# Editing a minibinder against glutathione peroxidase

Target, glutathione peroxidase: MQSVYNFHALEFNGEKKSLEDYHDKVLLIVNTASKCVFTSQYKALERLYQKYKQQGFEVLAFPSNNFNQQEPLTGRRLETFCRLQQQVTFPVFKRTHVIGEYVDPLFKYLSHKELNGSVDVKPLWNFHKYLINRKGEVVDFFYPFTGPNSSRITRKIEALLNE

Starting minibinder: GLLEKLKAFAKKLDAVDPEAAMAYLKDPELRKVFRDLKAMLKPDDPTGDLGFSVDGFFDDVANIALSPAEKKELLRAMMQFFIDKAEGYYARQ

All structures and binding effects described here were predicted by computation, not measured in a laboratory.

## Step 1: Aspartate 49 to alanine, glutamate 70 to isoleucine, phenylalanine 81 to isoleucine

In the starting binder, Asp49 hydrogen-bonded from a loop to the backbone of target Gly147. On helix 5, Glu70 formed a salt bridge with target Lys122 and touched Leu124, while Phe81 rested on target Phe145.

Replacing all three was predicted to weaken binding greatly, so the start remained the working design. The variant could not be placed reliably on the target. Losing the polar pairings, the aromatic ring or both may have been responsible.

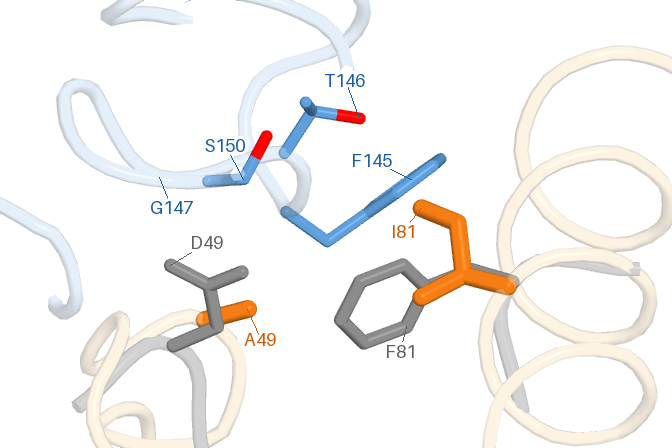
Aspartate 49 to alanine and phenylalanine 81 to isoleucine, overlaid on the earlier pose, with old side chains gray, new ones orange, and target Phe145, Thr146, Gly147 and Ser150 blue. Dashes in these pictures mark polar contacts in a single prediction; the text goes by what most predictions agree on, which may be fewer bonds.

## Step 2: Isoleucine 64 to serine

The binder's Ile64, in the loop after helix 4, lay against target Asn68 and Trp125.

With serine there, the modelled interaction became much stronger, and the variant became the working design. Ser64 touched only Trp125, but nearby binder Leu66 gained contact with target Phe67 and Trp125. Trading a bulky, branched side chain for a small polar one probably let the loop settle against these aromatic rings.

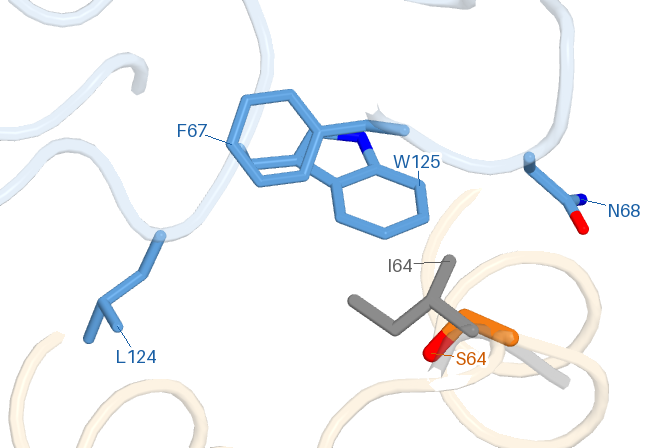
Isoleucine 64 to serine, beside target Phe67, Asn68, Leu124 and Trp125.

## Step 3: Phenylalanine 57 to tyrosine, aspartate 60 to asparagine

Both edits fell on binder helix 4. Phe57 nestled among target Val37, Phe38 and Trp125, and Asp60 hydrogen-bonded to target Gln70 while touching Trp125.

The pair was predicted to weaken binding sharply and was dropped. Both new residues kept the old contacts, and Asn60 added a backbone hydrogen bond with target Asn68, so the contacts did not explain the loss. Placing a hydroxyl in a hydrophobic patch or removing a charge could have been costly.

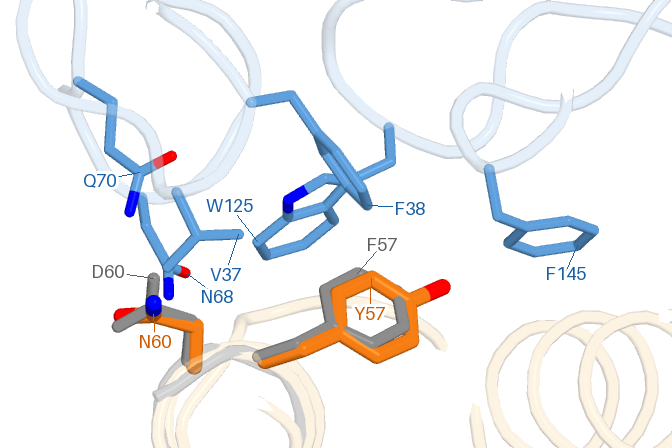
Phenylalanine 57 to tyrosine and aspartate 60 to asparagine, with target Val37, Phe38, Asn68, Gln70 and Trp125.

## Step 4: Phenylalanine 57 to serine, leucine 66 to valine, phenylalanine 81 to methionine

Binder Phe57 covered target Val37, Phe38 and Trp125. Leu66 met target Phe67 and Trp125, and Phe81 met target Phe145 and Thr146.

The modelled interaction became far weaker, and the working design stood. No dependable bound arrangement emerged. Each edit shrank a side chain facing an aromatic residue of the target, so lost hydrophobic packing was a likely cause.

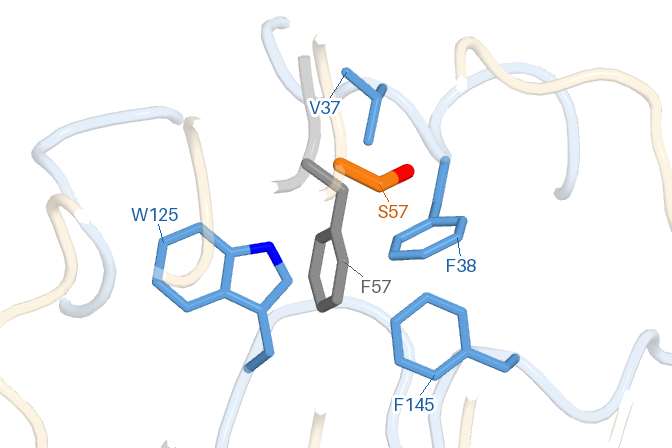
Phenylalanine 57 to serine, with target Val37, Phe38, Trp125 and Phe145.

## Step 5: Aspartate 49 to glutamate, glutamate 73 to aspartate, alanine 77 to aspartate

In the working design, Asp49 touched target Gly147. On helix 5, Glu73 lay against target Leu124 and hydrogen-bonded to Tyr143, while Ala77 faced target Tyr143 and Phe145.

Together the edits were predicted to weaken binding severely, and the variant was discarded. Glu49 gained a hydrogen bond to the Gly147 backbone, but the shorter Asp73 lost Tyr143 and only grazed Leu124. Binder Leu66 also left target Phe67, although Leu74 reached target Pro144. Asp77 put a charge against aromatic rings, which, along with the shortened reach at 73, plausibly outweighed any gain.

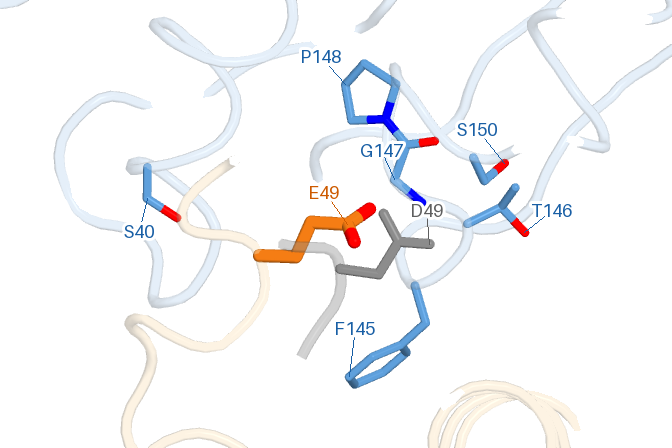
Aspartate 49 to glutamate, near target Phe145, Thr146, Gly147 and Ser150.

## Step 6: Aspartate 49 to phenylalanine, serine 64 to threonine

Both positions lay in binder loops, Asp49 against target Gly147 and Ser64 against target Trp125.

The modelled interaction weakened greatly, and neither edit was kept. The binder shifted on the target, and the Phe49 backbone hydrogen-bonded to that of target Phe145. Thr64 still touched Trp125. Binder Asp60 gained a hydrogen bond to target Asn68, while Thr47 lost target Asn149. The large ring at 49, or the return of a branched side chain at 64, may have forced a poorer fit.

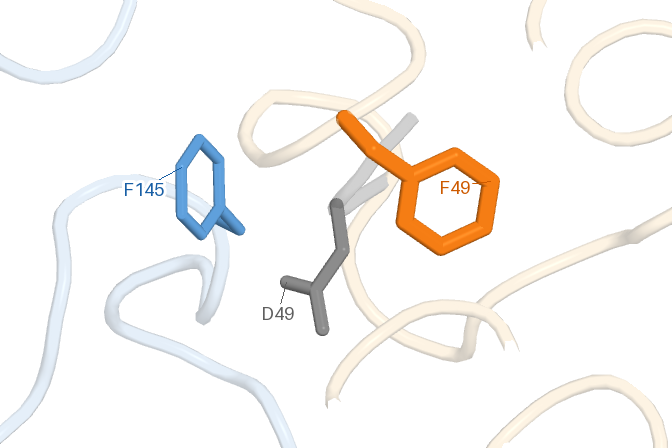
Aspartate 49 to phenylalanine near target Phe145, with the old binder overlaid on the new pose.

## Step 7: Serine 53 to alanine, phenylalanine 57 to arginine, methionine 78 to valine

Binder Ser53, in a loop, had no lasting contact with the target. Phe57 sat against target Val37, Phe38 and Trp125, and Met78, on helix 5, against target Phe145.

This combination was predicted to make binding much weaker and was set aside. Its position on the target was too uncertain to assign contacts. A charged arginine in the hydrophobic patch was the most obvious suspect, though the other edits could have contributed.

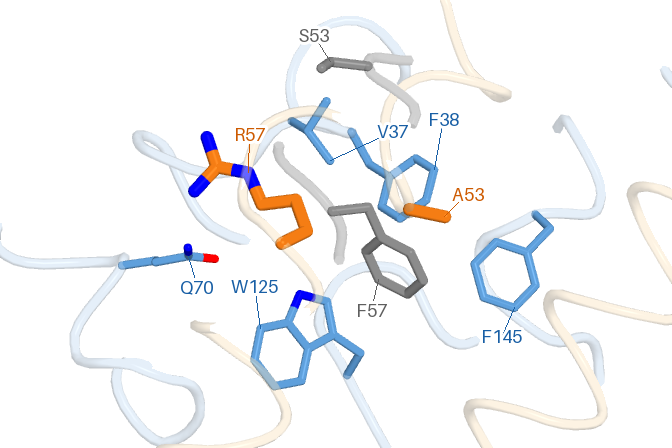
Phenylalanine 57 to arginine and serine 53 to alanine, with target Val37, Phe38, Trp125 and Phe145.

## Step 8: Aspartate 49 to glutamate, phenylalanine 58 to leucine

Binder Asp49 rested on target Gly147, whereas Phe58, on helix 4, did not consistently touch the target.

The edits were predicted to strengthen binding, and both entered the working design. Glu49 kept the Gly147 contact and hydrogen-bonded to its backbone, while Leu58 stayed out of the interface. Glutamate's extra methylene probably helped the carboxylate reach, although an indirect effect of Leu58 could not be excluded. The same bond had appeared in step 5, suggesting that the loss there came from the accompanying edits.

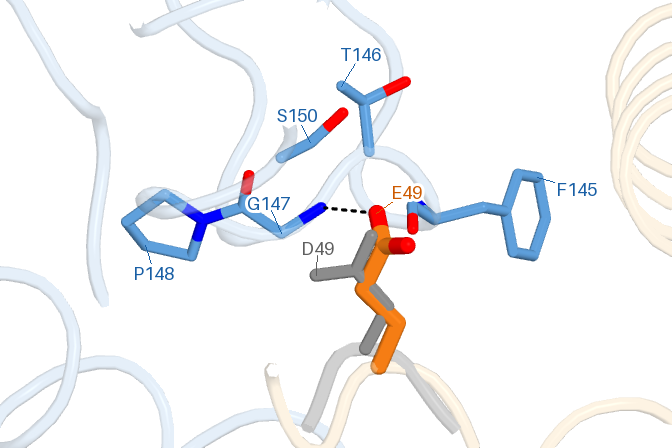
Aspartate 49 to glutamate, beside target Thr146, Gly147, Pro148 and Ser150.

## Step 9: Glutamate 70 to tryptophan, glutamate 73 to phenylalanine, phenylalanine 81 to leucine

On binder helix 5, Glu70 paired with target Lys122 and Glu73 hydrogen-bonded to target Tyr143, both also touching Leu124. Phe81 leaned on target Phe145.

The modelled interaction became much weaker, leaving the working design unchanged. Trp70 reached target Phe67, Ile99 and Leu124 and hydrogen-bonded to the Leu124 backbone, but the salt bridge vanished. Phe73 touched Leu124 and Tyr143 without a hydrogen bond, and Leu81 stayed on Phe145. Binder Asp60 also lost a backbone hydrogen bond with target Asn68. The added packing apparently could not repay the lost polar pairings or the smaller side chain at 81.

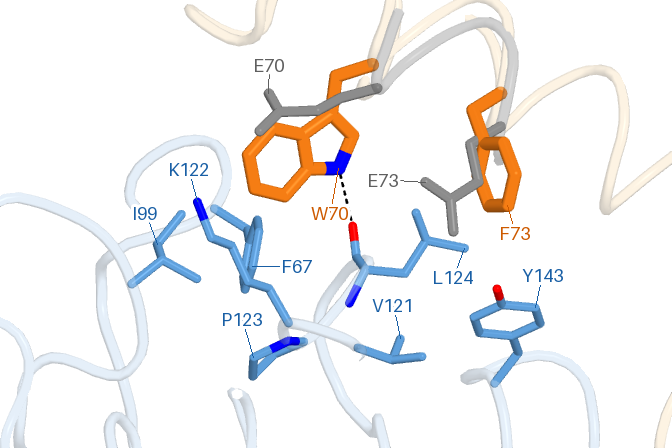
Glutamate 70 to tryptophan and glutamate 73 to phenylalanine, with target Phe67, Ile99, Lys122, Leu124 and Tyr143.

## Step 10: Glutamate 73 to glutamine

Binder Glu73 lay along target Leu124 and hydrogen-bonded to Tyr143.

Glutamine was predicted to leave binding about the same, and the working design retained glutamate. Gln73 made the same contacts, which suggested that length and hydrogen bonding mattered more here than charge.

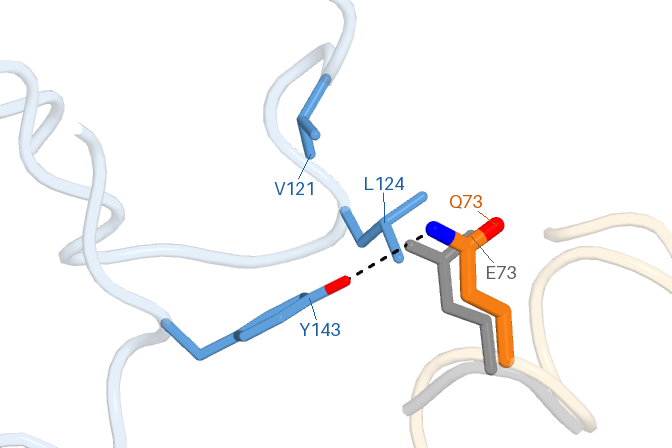
Glutamate 73 to glutamine, with target Val121, Leu124 and Tyr143.

## Step 11: Glycine 51 to aspartate, glutamate 73 to glutamine

Binder Gly51 sat in a loop with no regular partner on the target, while Glu73 engaged target Leu124 and Tyr143.

The modelled interaction was essentially unchanged, and neither edit was carried forward. Gln73 again preserved the contacts, and Asp51 merely brushed target Val37 and Ser40. Read alongside step 10, this implied that aspartate at 51 made little difference.

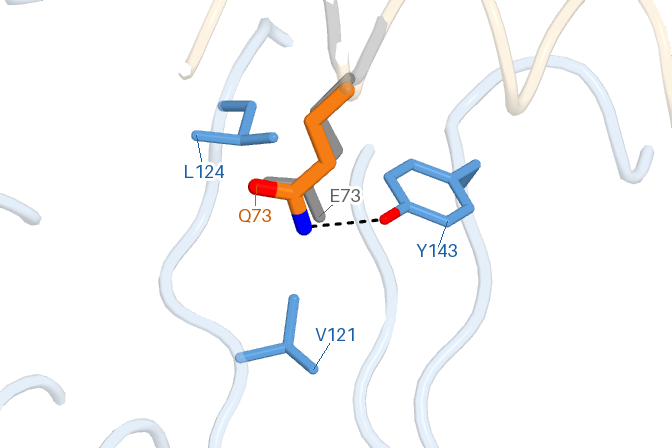
Glutamate 73 to glutamine, near target Val121, Leu124 and Tyr143.

## Step 12: Glutamate 73 to tryptophan

This edit again replaced binder Glu73, the neighbor of target Leu124 and hydrogen-bond partner of Tyr143.

Tryptophan was predicted to weaken binding and was not adopted. Trp73 kept those interactions and also touched target Val121, so the contacts alone gave no explanation. Since glutamine had been tolerated, the bulk of the ring was a likelier cause than the missing charge.

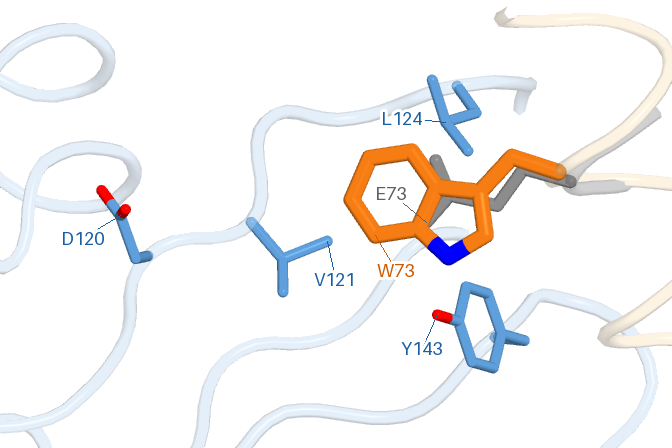
Glutamate 73 to tryptophan, with target Asp120, Val121, Leu124 and Tyr143.

## Step 13: Threonine 47 to valine, phenylalanine 57 to tryptophan, glutamate 70 to lysine

In the working design, loop residue Thr47 touched target Asn149, and Phe57 contacted target Val37, Phe38, Trp125 and Phe145. Glu70 paired with target Lys122 and lay against Leu124.

The modelled interaction weakened sharply, and the edits were dropped. Val47 and Trp57 kept their predecessors' partners, but Lys70 retained only Leu124, and binder Val61 and Leu74 both lost target Trp125. Lysine may have been repelled by Lys122, and the larger ring at 57 may have crowded its neighbors away from Trp125.

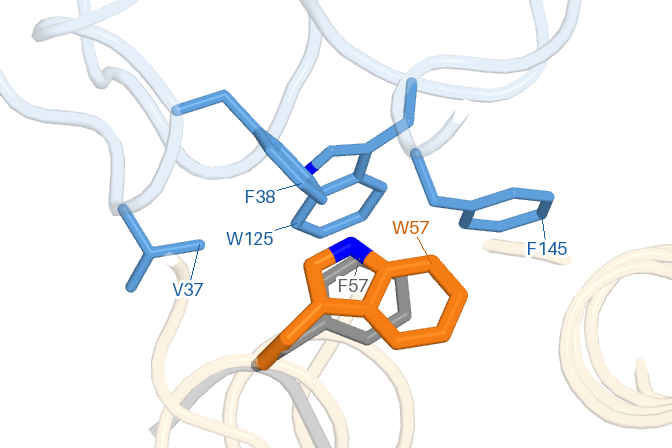
Phenylalanine 57 to tryptophan, among target Val37, Phe38, Trp125 and Phe145.

## Step 14: Glutamate 49 to lysine, methionine 78 to leucine

Binder Glu49 hydrogen-bonded to the backbone of target Gly147, and Met78 rested on target Phe145.

The pair was predicted to weaken binding, so the working design stood. Lys49 left Gly147 for target Ser150, while Leu78 still met Phe145. Lysine's side chain cannot accept a hydrogen bond from a backbone amide, which offered a likely reason, though the change of shape at 78 may also have mattered.

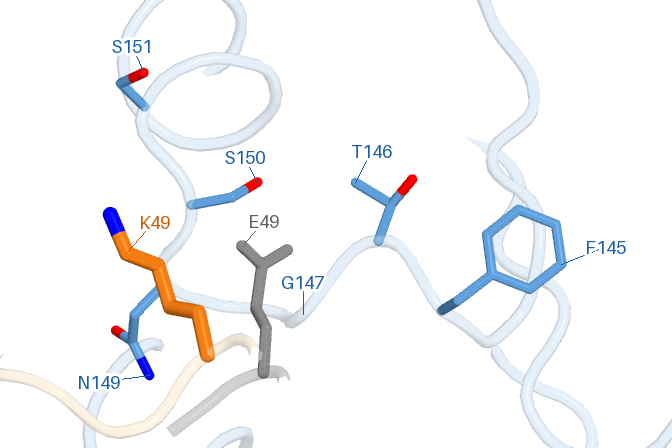
Glutamate 49 to lysine, near target Gly147, Asn149 and Ser150.

## Step 15: Phenylalanine 52 to tryptophan, glycine 56 to glutamate, glutamate 70 to aspartate

From a binder loop, Phe52 touched target Val37, Phe38 and Phe145. Gly56, on helix 4, scarcely reached Val37, and Glu70 held its salt bridge with target Lys122 beside Leu124.

The modelled interaction became stronger, and all three edits joined the working design. Trp52 met the same residues with a larger ring, Glu56 lay against Val37, and Asp70 preserved both the salt bridge and the Leu124 contact. Fuller coverage around Val37 was a plausible cause, but no edit was tested alone.

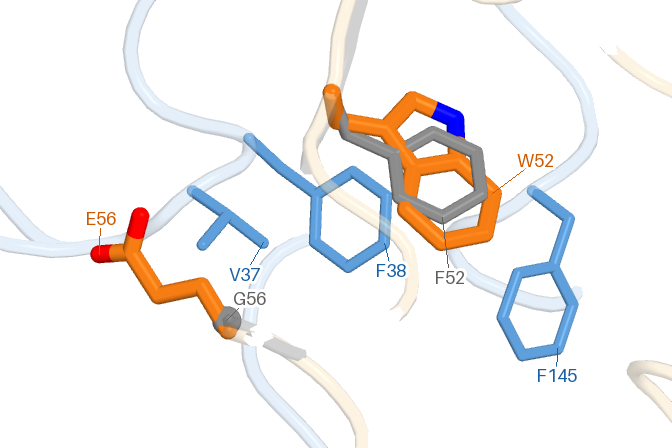
Phenylalanine 52 to tryptophan and glycine 56 to glutamate, with target Val37, Phe38 and Phe145.

## The resulting design

The design from step 15 was the best of the series and was predicted to bind much more strongly than the start. It carried Glu49, Trp52, Glu56, Leu58, Ser64 and Asp70 as its new residues.

Final sequence: GLLEKLKAFAKKLDAVDPEAAMAYLKDPELRKVFRDLKAMLKPDDPTGELGWSVDEFLDDVANSALSPADKKELLRAMMQFFIDKAEGYYARQ

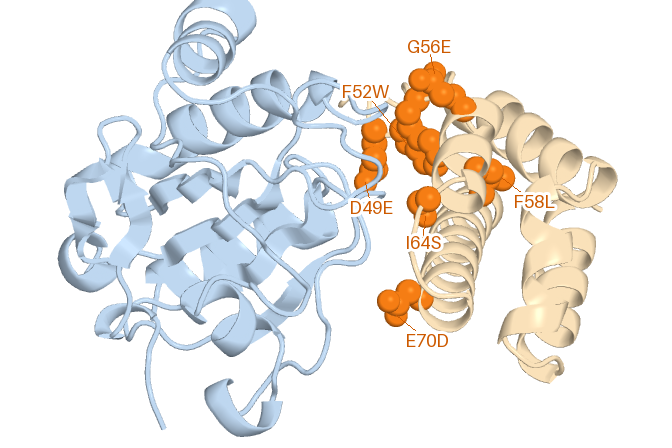
The whole final complex, with the target pale blue, the binder pale orange and side chains that differ from the start as orange spheres.

## What this target wants from a binder

The predictions favored a hydrophobic center covering target Val37, Phe38, Trp125 and Phe145. Binder Trp52 and Phe57 supplied aromatic rings, supported by Val61, Leu66, Leu74, Met78 and Phe81, with a small Ala77 against target Tyr143. Every variant replacing Phe57 or Phe81 fared far worse, though always with other edits present. The clearest single gain came from a small serine at binder position 64.

Around that center, the favored binders had polar side chains matched to their partners: glutamate at 49 for the backbone of target Gly147, aspartate at 60 for target Gln70, either acid at 70 for target Lys122, and glutamate or glutamine at 73 for target Tyr143.

The predictions argued against tryptophan at binder position 73. Less directly, through combined edits, they disfavored polar or larger residues at 57, a charge at 77, a shorter side chain at 73, and loss of the acid at 49 or 70.